An antibody Fv against an XRE family antidote protein

Our starting design is an antibody Fv whose loops sit against a patch of helix and loop on an XRE family plasmid maintenance system antidote protein from Burkholderiaceae. The structures and binding effects we discuss all come from prediction, and none has been measured.

The target: MFDNHPGSNLKRLIDGKGITVKQAALEIGISHVMLYNIINAKSAITPEVAAQLELWCGDWTADVWLLVQSKHDLVKARPQAVLNKAEHDARQAAKETV

The starting design: VH: QVQLQESGPGLVAPSQSLSITCTVSGFSLDFYLVNWVRQPPGKGLEWLGMIDFFDVTFYNSALKSRLSISKDNSKSQVFLKMNSLHTDDTARYYCARYRKLSLAYWGQGTTVTVSS VL: DIVLTQSPASLSASVGETVTITCRASGNIYNYLAWYQQKQGKSPQLLVYYANKLLDGVPSRFSGSGSGTQYSLKINSLQPDDFGSYYCQHNFAYPWTFGGGTKLEIK

Co-folded model of the target and the binder:
Amino acid sequence: MFDNHPGSNLKRLIDGKGITVKQAALEIGISHVMLYNIINAKSAITPEVAAQLELWCGDWTADVWLLVQSKHDLVKARPQAVLNKAEHDARQAAKETV
Amino acid sequence: QVQLQESGPGLVAPSQSLSITCTVSGFSLDFYLVNWVRQPPGKGLEWLGMIDFFDVTFYNSALKSRLSISKDNSKSQVFLKMNSLHTDDTARYYCARYRKLSLAYWGQGTTVTVSS
Amino acid sequence: DIVLTQSPASLSASVGETVTITCRASGNIYNYLAWYQQKQGKSPQLLVYYANKLLDGVPSRFSGSGSGTQYSLKINSLQPDDFGSYYCQHNFAYPWTFGGGTKLEIK
């Protein structure tokens, strides 16, 4: 029921209220473009947006919204961190040979 | 229809542990937050804690060392455990669902008496 | 911890009177305050959320107001069914806390 990003749950809540994304954006207090980007995982939920969602939804606290976003972001961040570490280690090894 | 129902031991001896089960229906623990609240006889309400759907817990500061909240989503159950019971822990224990920025749905509560 | 101080602790009033119950917070709670009614032997019931929003189905004679550290619940035209205890509760920061309660008795 809960998938891997907060935008899907946000869309589920909007559909459950029977309103459009445009109407939900108005109610939440963010732009239609911003809400659409969050739903499609193109933009992250910030603390400011999480607090707005808490007040709008009333079913999740702001910290829950942020935790869901952080878990999603971490799934994407770990592969790049492994690559960055490998590049750093290679640069350090090259300096030692020269 | 949203329902919460508490089930507990009734009578427990001091120094033992309390375990209470909240069985929920009409909503999923995958998406909703459950709180525990107690009320000693003739006294006010005391918030005990909350569990979110990632099993992150928040507790009353004074009771934190003795409390544990957990859940089993497949059974639609939330659990409260309290260790090292005192007679002052005699109370009616409620579970409640967070909604409308507040505790909108309550169980009927279960009374626990801590006595020799 | 944010402490909520309710006053009065108890109150007697006649049917038809208007009563006001207050809740003072030890720090700003930014309208993260709820009011609950508890009738003798029953579970609490939510009346007001976010300081001044009335839950659907609650009679319009109930109203919440306030901001910052000072909040009130007002009951206009008191009815016999309004007898019981009233609690405020904040959820601005953890831990969440309740006020000490106000017992309302009908004369």

Numbering runs sequentially along each chain. Antibody residues are marked heavy-chain or light-chain, and unmarked residues belong to the target.

Heavy-chain Y98 lies along the target loop from G58 to T61. Heavy-chain K100 and L101 make backbone hydrogen bonds with G58, and heavy-chain R99 forms a salt bridge with D59. Heavy-chain F31 hydrogen-bonds to W60 through its backbone, while heavy-chain F53 and F54 cover the helical residues V64, L67 and V68 between them. Light-chain Y32 and Y94 hydrogen-bond to E54 and D63 respectively, light-chain Y50 meets L55, and light-chain W96 rests on T61.

Each round applies a few swaps to the template, meaning the best design so far, and is judged against it.

We begin with heavy-chain F31->L / heavy-chain R99->M / light-chain Y94->L, and computed binding goes down. The swaps remove a ring lying against F2 and R12, the salt bridge to D59 and the hydroxyl that bonds to D63. The variant cannot be placed reliably on the target, so we cannot tell which loss matters. The template stays.

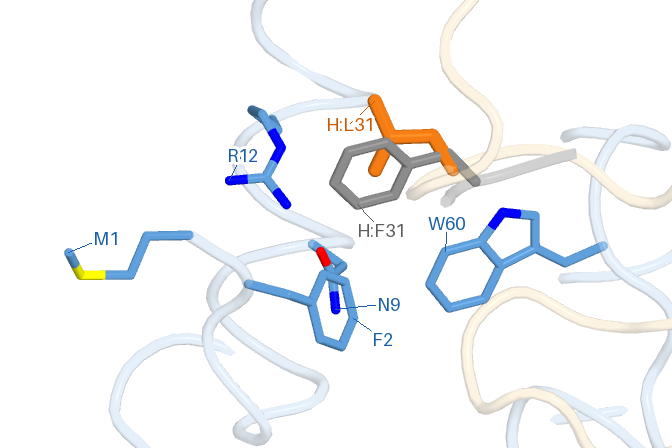
Heavy-chain F31->L near F2, R12 and W60, with the old side chain gray, the new one orange and target residues blue. These views use one predicted model apiece and draw its polar contacts as dashes; some don't hold up in repeat predictions, and the text doesn't count them.

Round two, heavy-chain Y32->H / light-chain W96->T, is predicted to bind worse. The tyrosine originally leans on D59 and the tryptophan on T61. Smaller replacements may leave that loop less well covered, but the modelled complex is too uncertain to show it. Neither swap is kept.

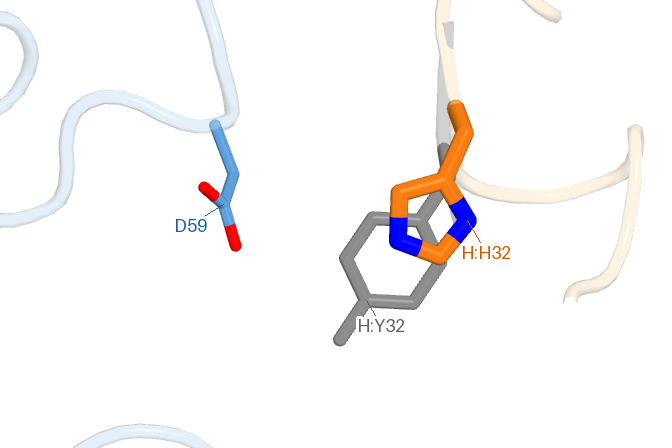
Heavy-chain Y32->H beside D59.

Round three tries heavy-chain R99->A / light-chain F92->Y, which is predicted to be advantageous. Alanine gives up the salt bridge and only grazes G58 and D59, while light-chain position 92 has no lasting contact with either side chain. The contacts do not explain the gain, though they suggest this salt bridge is dispensable. Both swaps enter the template.

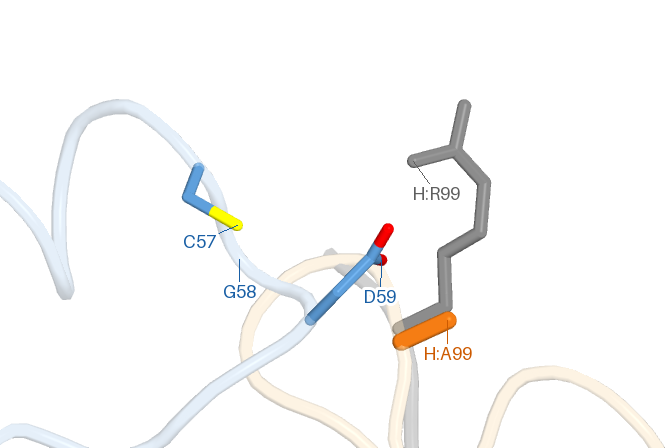
Heavy-chain R99->A near C57, G58 and D59.

With heavy-chain F31->W / heavy-chain F53->L in round four, computed binding goes up. In the current template heavy-chain F31 touches M1. Tryptophan instead lies against W60 and keeps the backbone hydrogen bond. Leucine holds on to W60 and V64 but lets go of V68, and heavy-chain L33 now reaches W60 too. A larger ring beside a smaller hydrophobic side chain may fit better around W60. We carry the pair forward.

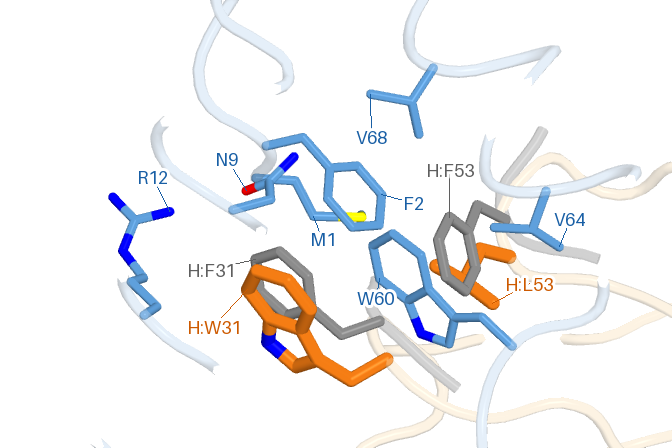
Heavy-chain F31->W / heavy-chain F53->L among M1, F2, W60, V64 and V68.

Next comes heavy-chain K100->E / heavy-chain L101->I, predicted to be damaging. Both backbone hydrogen bonds to G58 survive, but isoleucine nestles only against L55, where leucine also covers E54 and G58. Branching close to the backbone may fit less well, and glutamate brings negative charge toward the acidic E54 and D59. Either could contribute, and the template is unchanged.

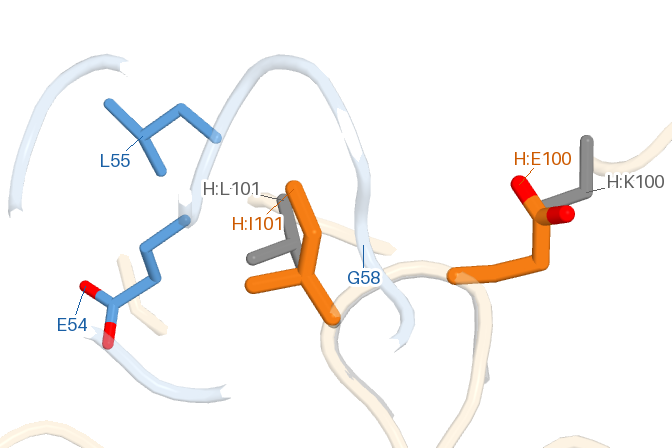
Heavy-chain L101->I / heavy-chain K100->E near E54, L55 and G58.

In round six, heavy-chain L53->R / light-chain Y32->F / light-chain Y94->R is predicted to bind much worse. No dependable binding geometry emerges, so we reason from the old contacts. Arginine puts a charge where leucine meets the nonpolar W60 and V64, and the tyrosine hydroxyls that bond to E54 and D63 are gone. We leave these swaps behind.

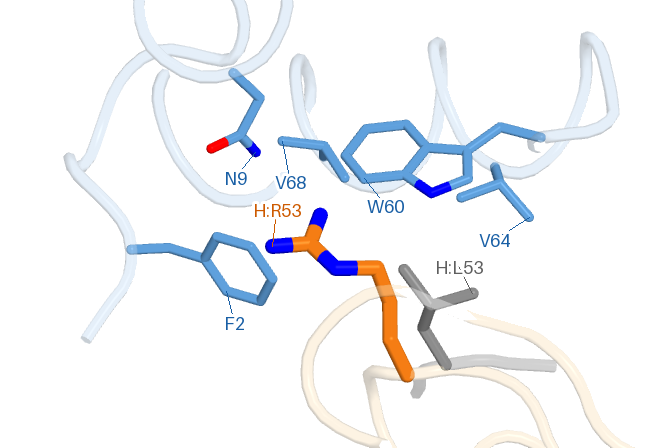
Heavy-chain L53->R near W60, V64 and V68.

Round seven combines heavy-chain S102->G / light-chain N91->S / light-chain W96->Y, and computed binding drops. The first two positions have no consistent target contact before or after. Tyrosine only skims T61, which tryptophan covers. Heavy-chain W31 picks up R12, but heavy-chain L33 and Y98 lose W60, and light-chain Y94 loses its hydrogen bond to D63. The smaller ring may loosen the surrounding fit, as may the other swaps indirectly. The template stands.

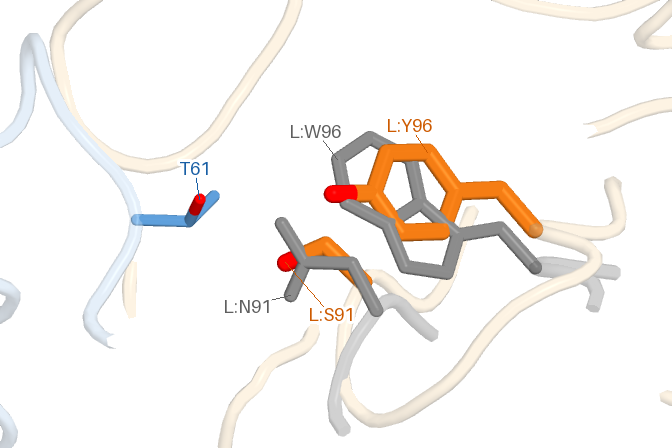
Light-chain W96->Y / light-chain N91->S, shown with T61.

For round eight we have heavy-chain Y98->H / light-chain Y32->F / light-chain Y50->H, predicted to be severely damaging. Histidine at heavy-chain 98 keeps D59 and T61 and adds a hydrogen bond to the G58 backbone, but loses W60, as does heavy-chain L33. Light-chain F32 still touches E54 and L55 but cannot hydrogen-bond, and light-chain H50 stays against L55. The new bond apparently does not make up for what is lost, and nothing is carried forward.

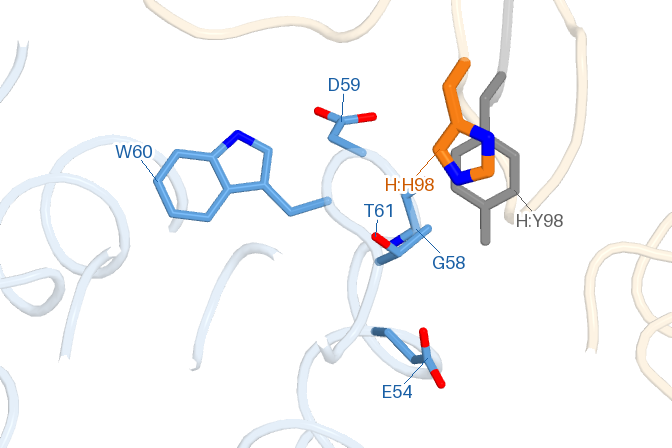
Heavy-chain Y98->H beside G58, D59, W60 and T61.

Round nine, heavy-chain L33->H / heavy-chain F58->H, is predicted to bind worse. Histidine at heavy-chain 33 retains V64 and trades contact with W60 for hydrogen bonds to T61 and its backbone. Heavy-chain position 58 only brushes D63 either way. Burying a polar ring costs it its interactions with water, which the new bonds may not repay. We keep the template.

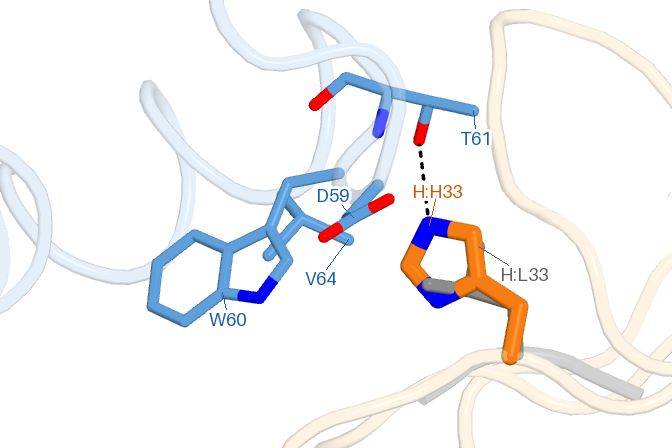
Heavy-chain L33->H near W60, T61 and V64.

When round ten introduces heavy-chain L33->F / heavy-chain Y98->K, computed binding falls sharply. The old leucine touches W60 and V64, and the old tyrosine spans D59 to T61. The new complex is too uncertain to read. Phenylalanine may crowd the site, and lysine lacks a flat face to lay along the loop. Both swaps are dropped.

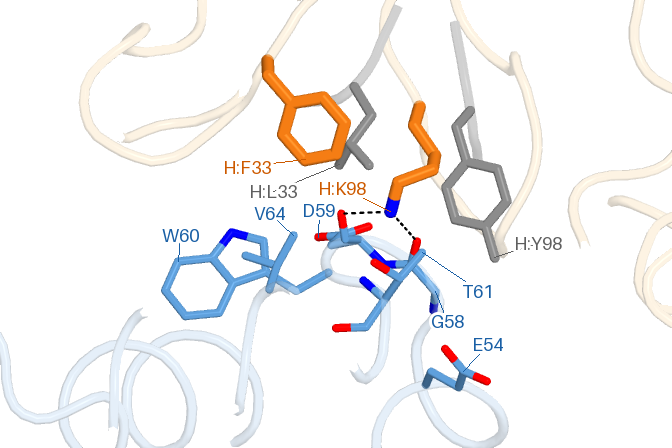
Heavy-chain Y98->K / heavy-chain L33->F near D59, W60, T61 and V64.

Round eleven makes heavy-chain W31->A / heavy-chain L53->Y, and the design is predicted to bind far worse. Alanine preserves the backbone hydrogen bond to W60 but has no ring to lay against it. Tyrosine meets F2 instead of W60 and V64, and heavy-chain L33 also loses V64. This suggests that the backbone bond cannot stand in for hydrophobic contact here. The template remains as it is.

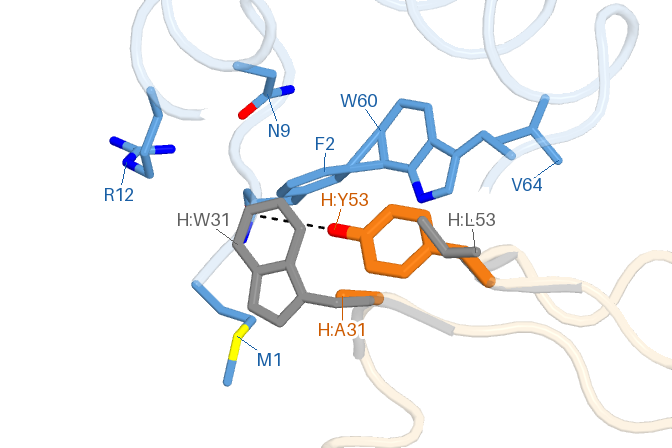
Heavy-chain L53->Y / heavy-chain W31->A near F2, W60 and V64.

In round twelve, heavy-chain Y32->R / heavy-chain V34->I / heavy-chain D52->L is predicted to be advantageous. Where aspartate only skirts V64 and L67, leucine settles against V64. Arginine gives up the tyrosine's contact with D59 and lightly touches F2 and W60, while heavy-chain position 34 stays off the target. Elsewhere, heavy-chain V56 gains L67, heavy-chain W31 gains D3, and heavy-chain L33 exchanges W60 for T61. Replacing a charge beside a nonpolar helix face is a plausible benefit, though it is not tested alone. All three swaps join the template.

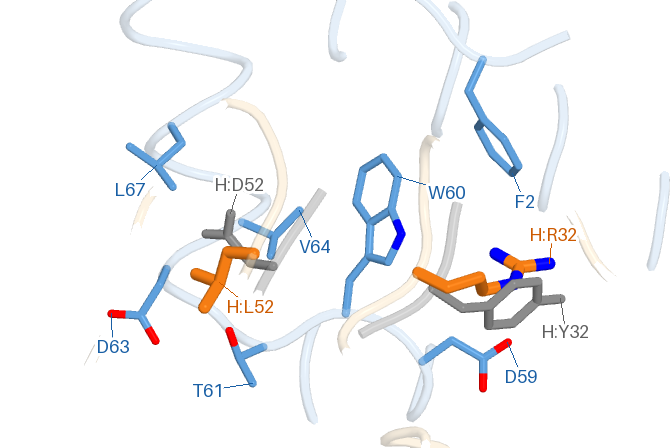
Heavy-chain D52->L / heavy-chain Y32->R near F2, D59, W60, V64 and L67.

Round thirteen brings light-chain Y32->H / light-chain Y50->D, and computed binding goes down. The tyrosines together cover E54 and L55, whereas their shorter replacements hardly reach them. The hydrogen bond to E54 disappears, and heavy-chain W31 loses D3. Aspartate is also probably a poor neighbor for a leucine and a glutamate. The template keeps its tyrosines.

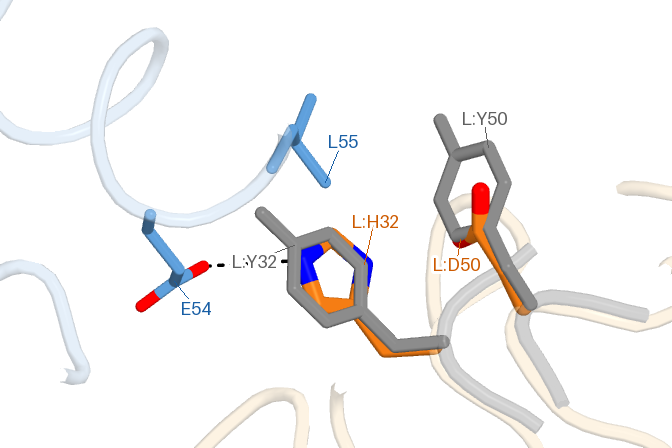
Light-chain Y32->H / light-chain Y50->D beside E54 and L55.

With heavy-chain D30->E / heavy-chain D55->G / heavy-chain F58->K, round fourteen is predicted to bind better. The first two positions make no persistent target contact in either form. The phenylalanine by now rests on D63, and lysine only grazes it. Light-chain Y94 also lies less closely against D63 but keeps its hydrogen bond, and heavy-chain R32 gains a salt bridge with D59. That bridge, or a less negative binder facing an acidic patch, could explain the gain. This becomes the template.

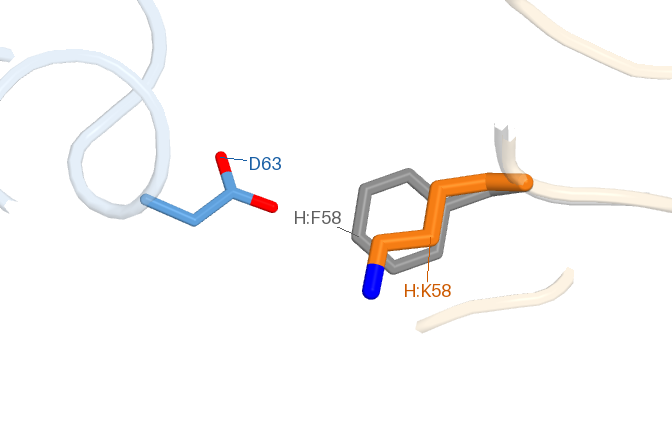
Heavy-chain F58->K beside D63.

Round fifteen, heavy-chain L101->F / light-chain Y94->K, is predicted to be tolerated, with binding about level. Phenylalanine keeps L55 and the backbone bond to G58, losing E54 but reaching W56 and C57. Lysine replaces the hydrogen bond to D63 with a salt bridge, and the bridge to D59 passes from heavy-chain R32 to heavy-chain R97. These look like even trades, and the template stays.

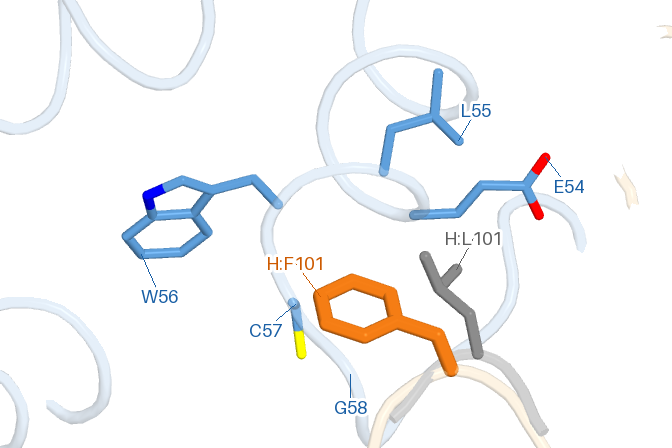
Heavy-chain L101->F beside E54, L55, W56, C57 and G58.

In round sixteen, heavy-chain K58->H / heavy-chain K100->R leaves computed binding essentially unchanged. Histidine hydrogen-bonds to D63, which lysine scarcely reaches, and light-chain Y94 moves back against that residue. Arginine keeps both the positive charge and the backbone bond to G58. The added contacts bring no evident benefit, so neither swap is adopted.

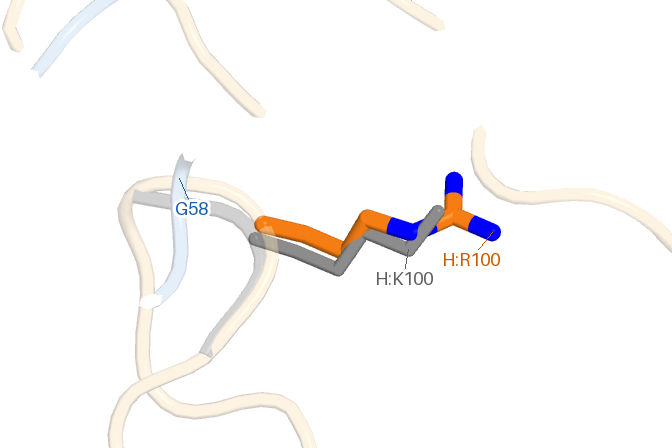
Heavy-chain K100->R beside G58.

The best design overall is therefore the template from round fourteen. It carries heavy-chain D30->E / F31->W / Y32->R / V34->I / D52->L / F53->L / D55->G / F58->K / R99->A, together with light-chain F92->Y. It is predicted to bind far better than the start, and its interface is modelled with confidence.

Its sequence: VH: QVQLQESGPGLVAPSQSLSITCTVSGFSLEWRLINWVRQPPGKGLEWLGMILLFGVTKYNSALKSRLSISKDNSKSQVFLKMNSLHTDDTARYYCARYAKLSLAYWGQGTTVTVSS VL: DIVLTQSPASLSASVGETVTITCRASGNIYNYLAWYQQKQGKSPQLLVYYANKLLDGVPSRFSGSGSGTQYSLKINSLQPDDFGSYYCQHNYAYPWTFGGGTKLEIK

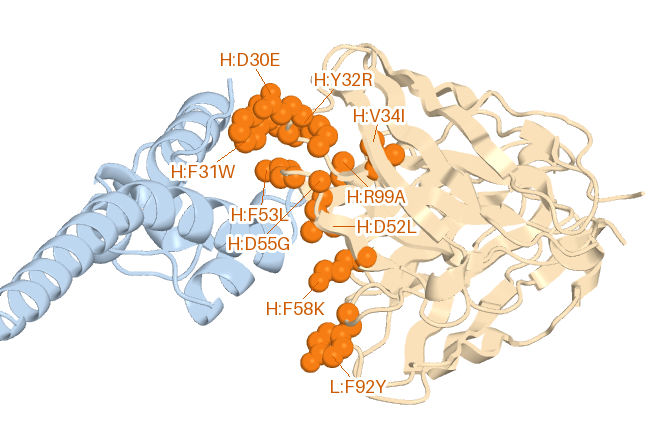
The whole final complex, with the target pale blue, the binder pale orange and side chains that differ from the start as orange spheres.

So what does this target want? Since swaps always come in groups, our reading of any one position is an inference. The predictions favor hydrophobic cover over W60, T61, V64 and L67: tryptophan at heavy-chain 31, leucines at heavy-chain 33, 52 and 53, and heavy-chain F54 and V56 along the helix. They favor the broad rings of heavy-chain Y98 and light-chain W96 against the loop, with backbone bonds to G58 from heavy-chain 100 and 101. The first of these accepts lysine or arginine, and the second leucine or phenylalanine.

On the acidic side, the predictions favor light-chain Y32 and Y50 over E54 and L55, a hydrogen-bonding or positive partner for D63 at light-chain 94, and a positive residue such as heavy-chain R32 near D59. They argue against shrinking the rings at heavy-chain 31 and 98 or light-chain 96, removing the hydroxyl of light-chain Y32, adding negative charge near the acidic residues, and putting polar or charged side chains at heavy-chain 33 and 53, even where a new hydrogen bond forms.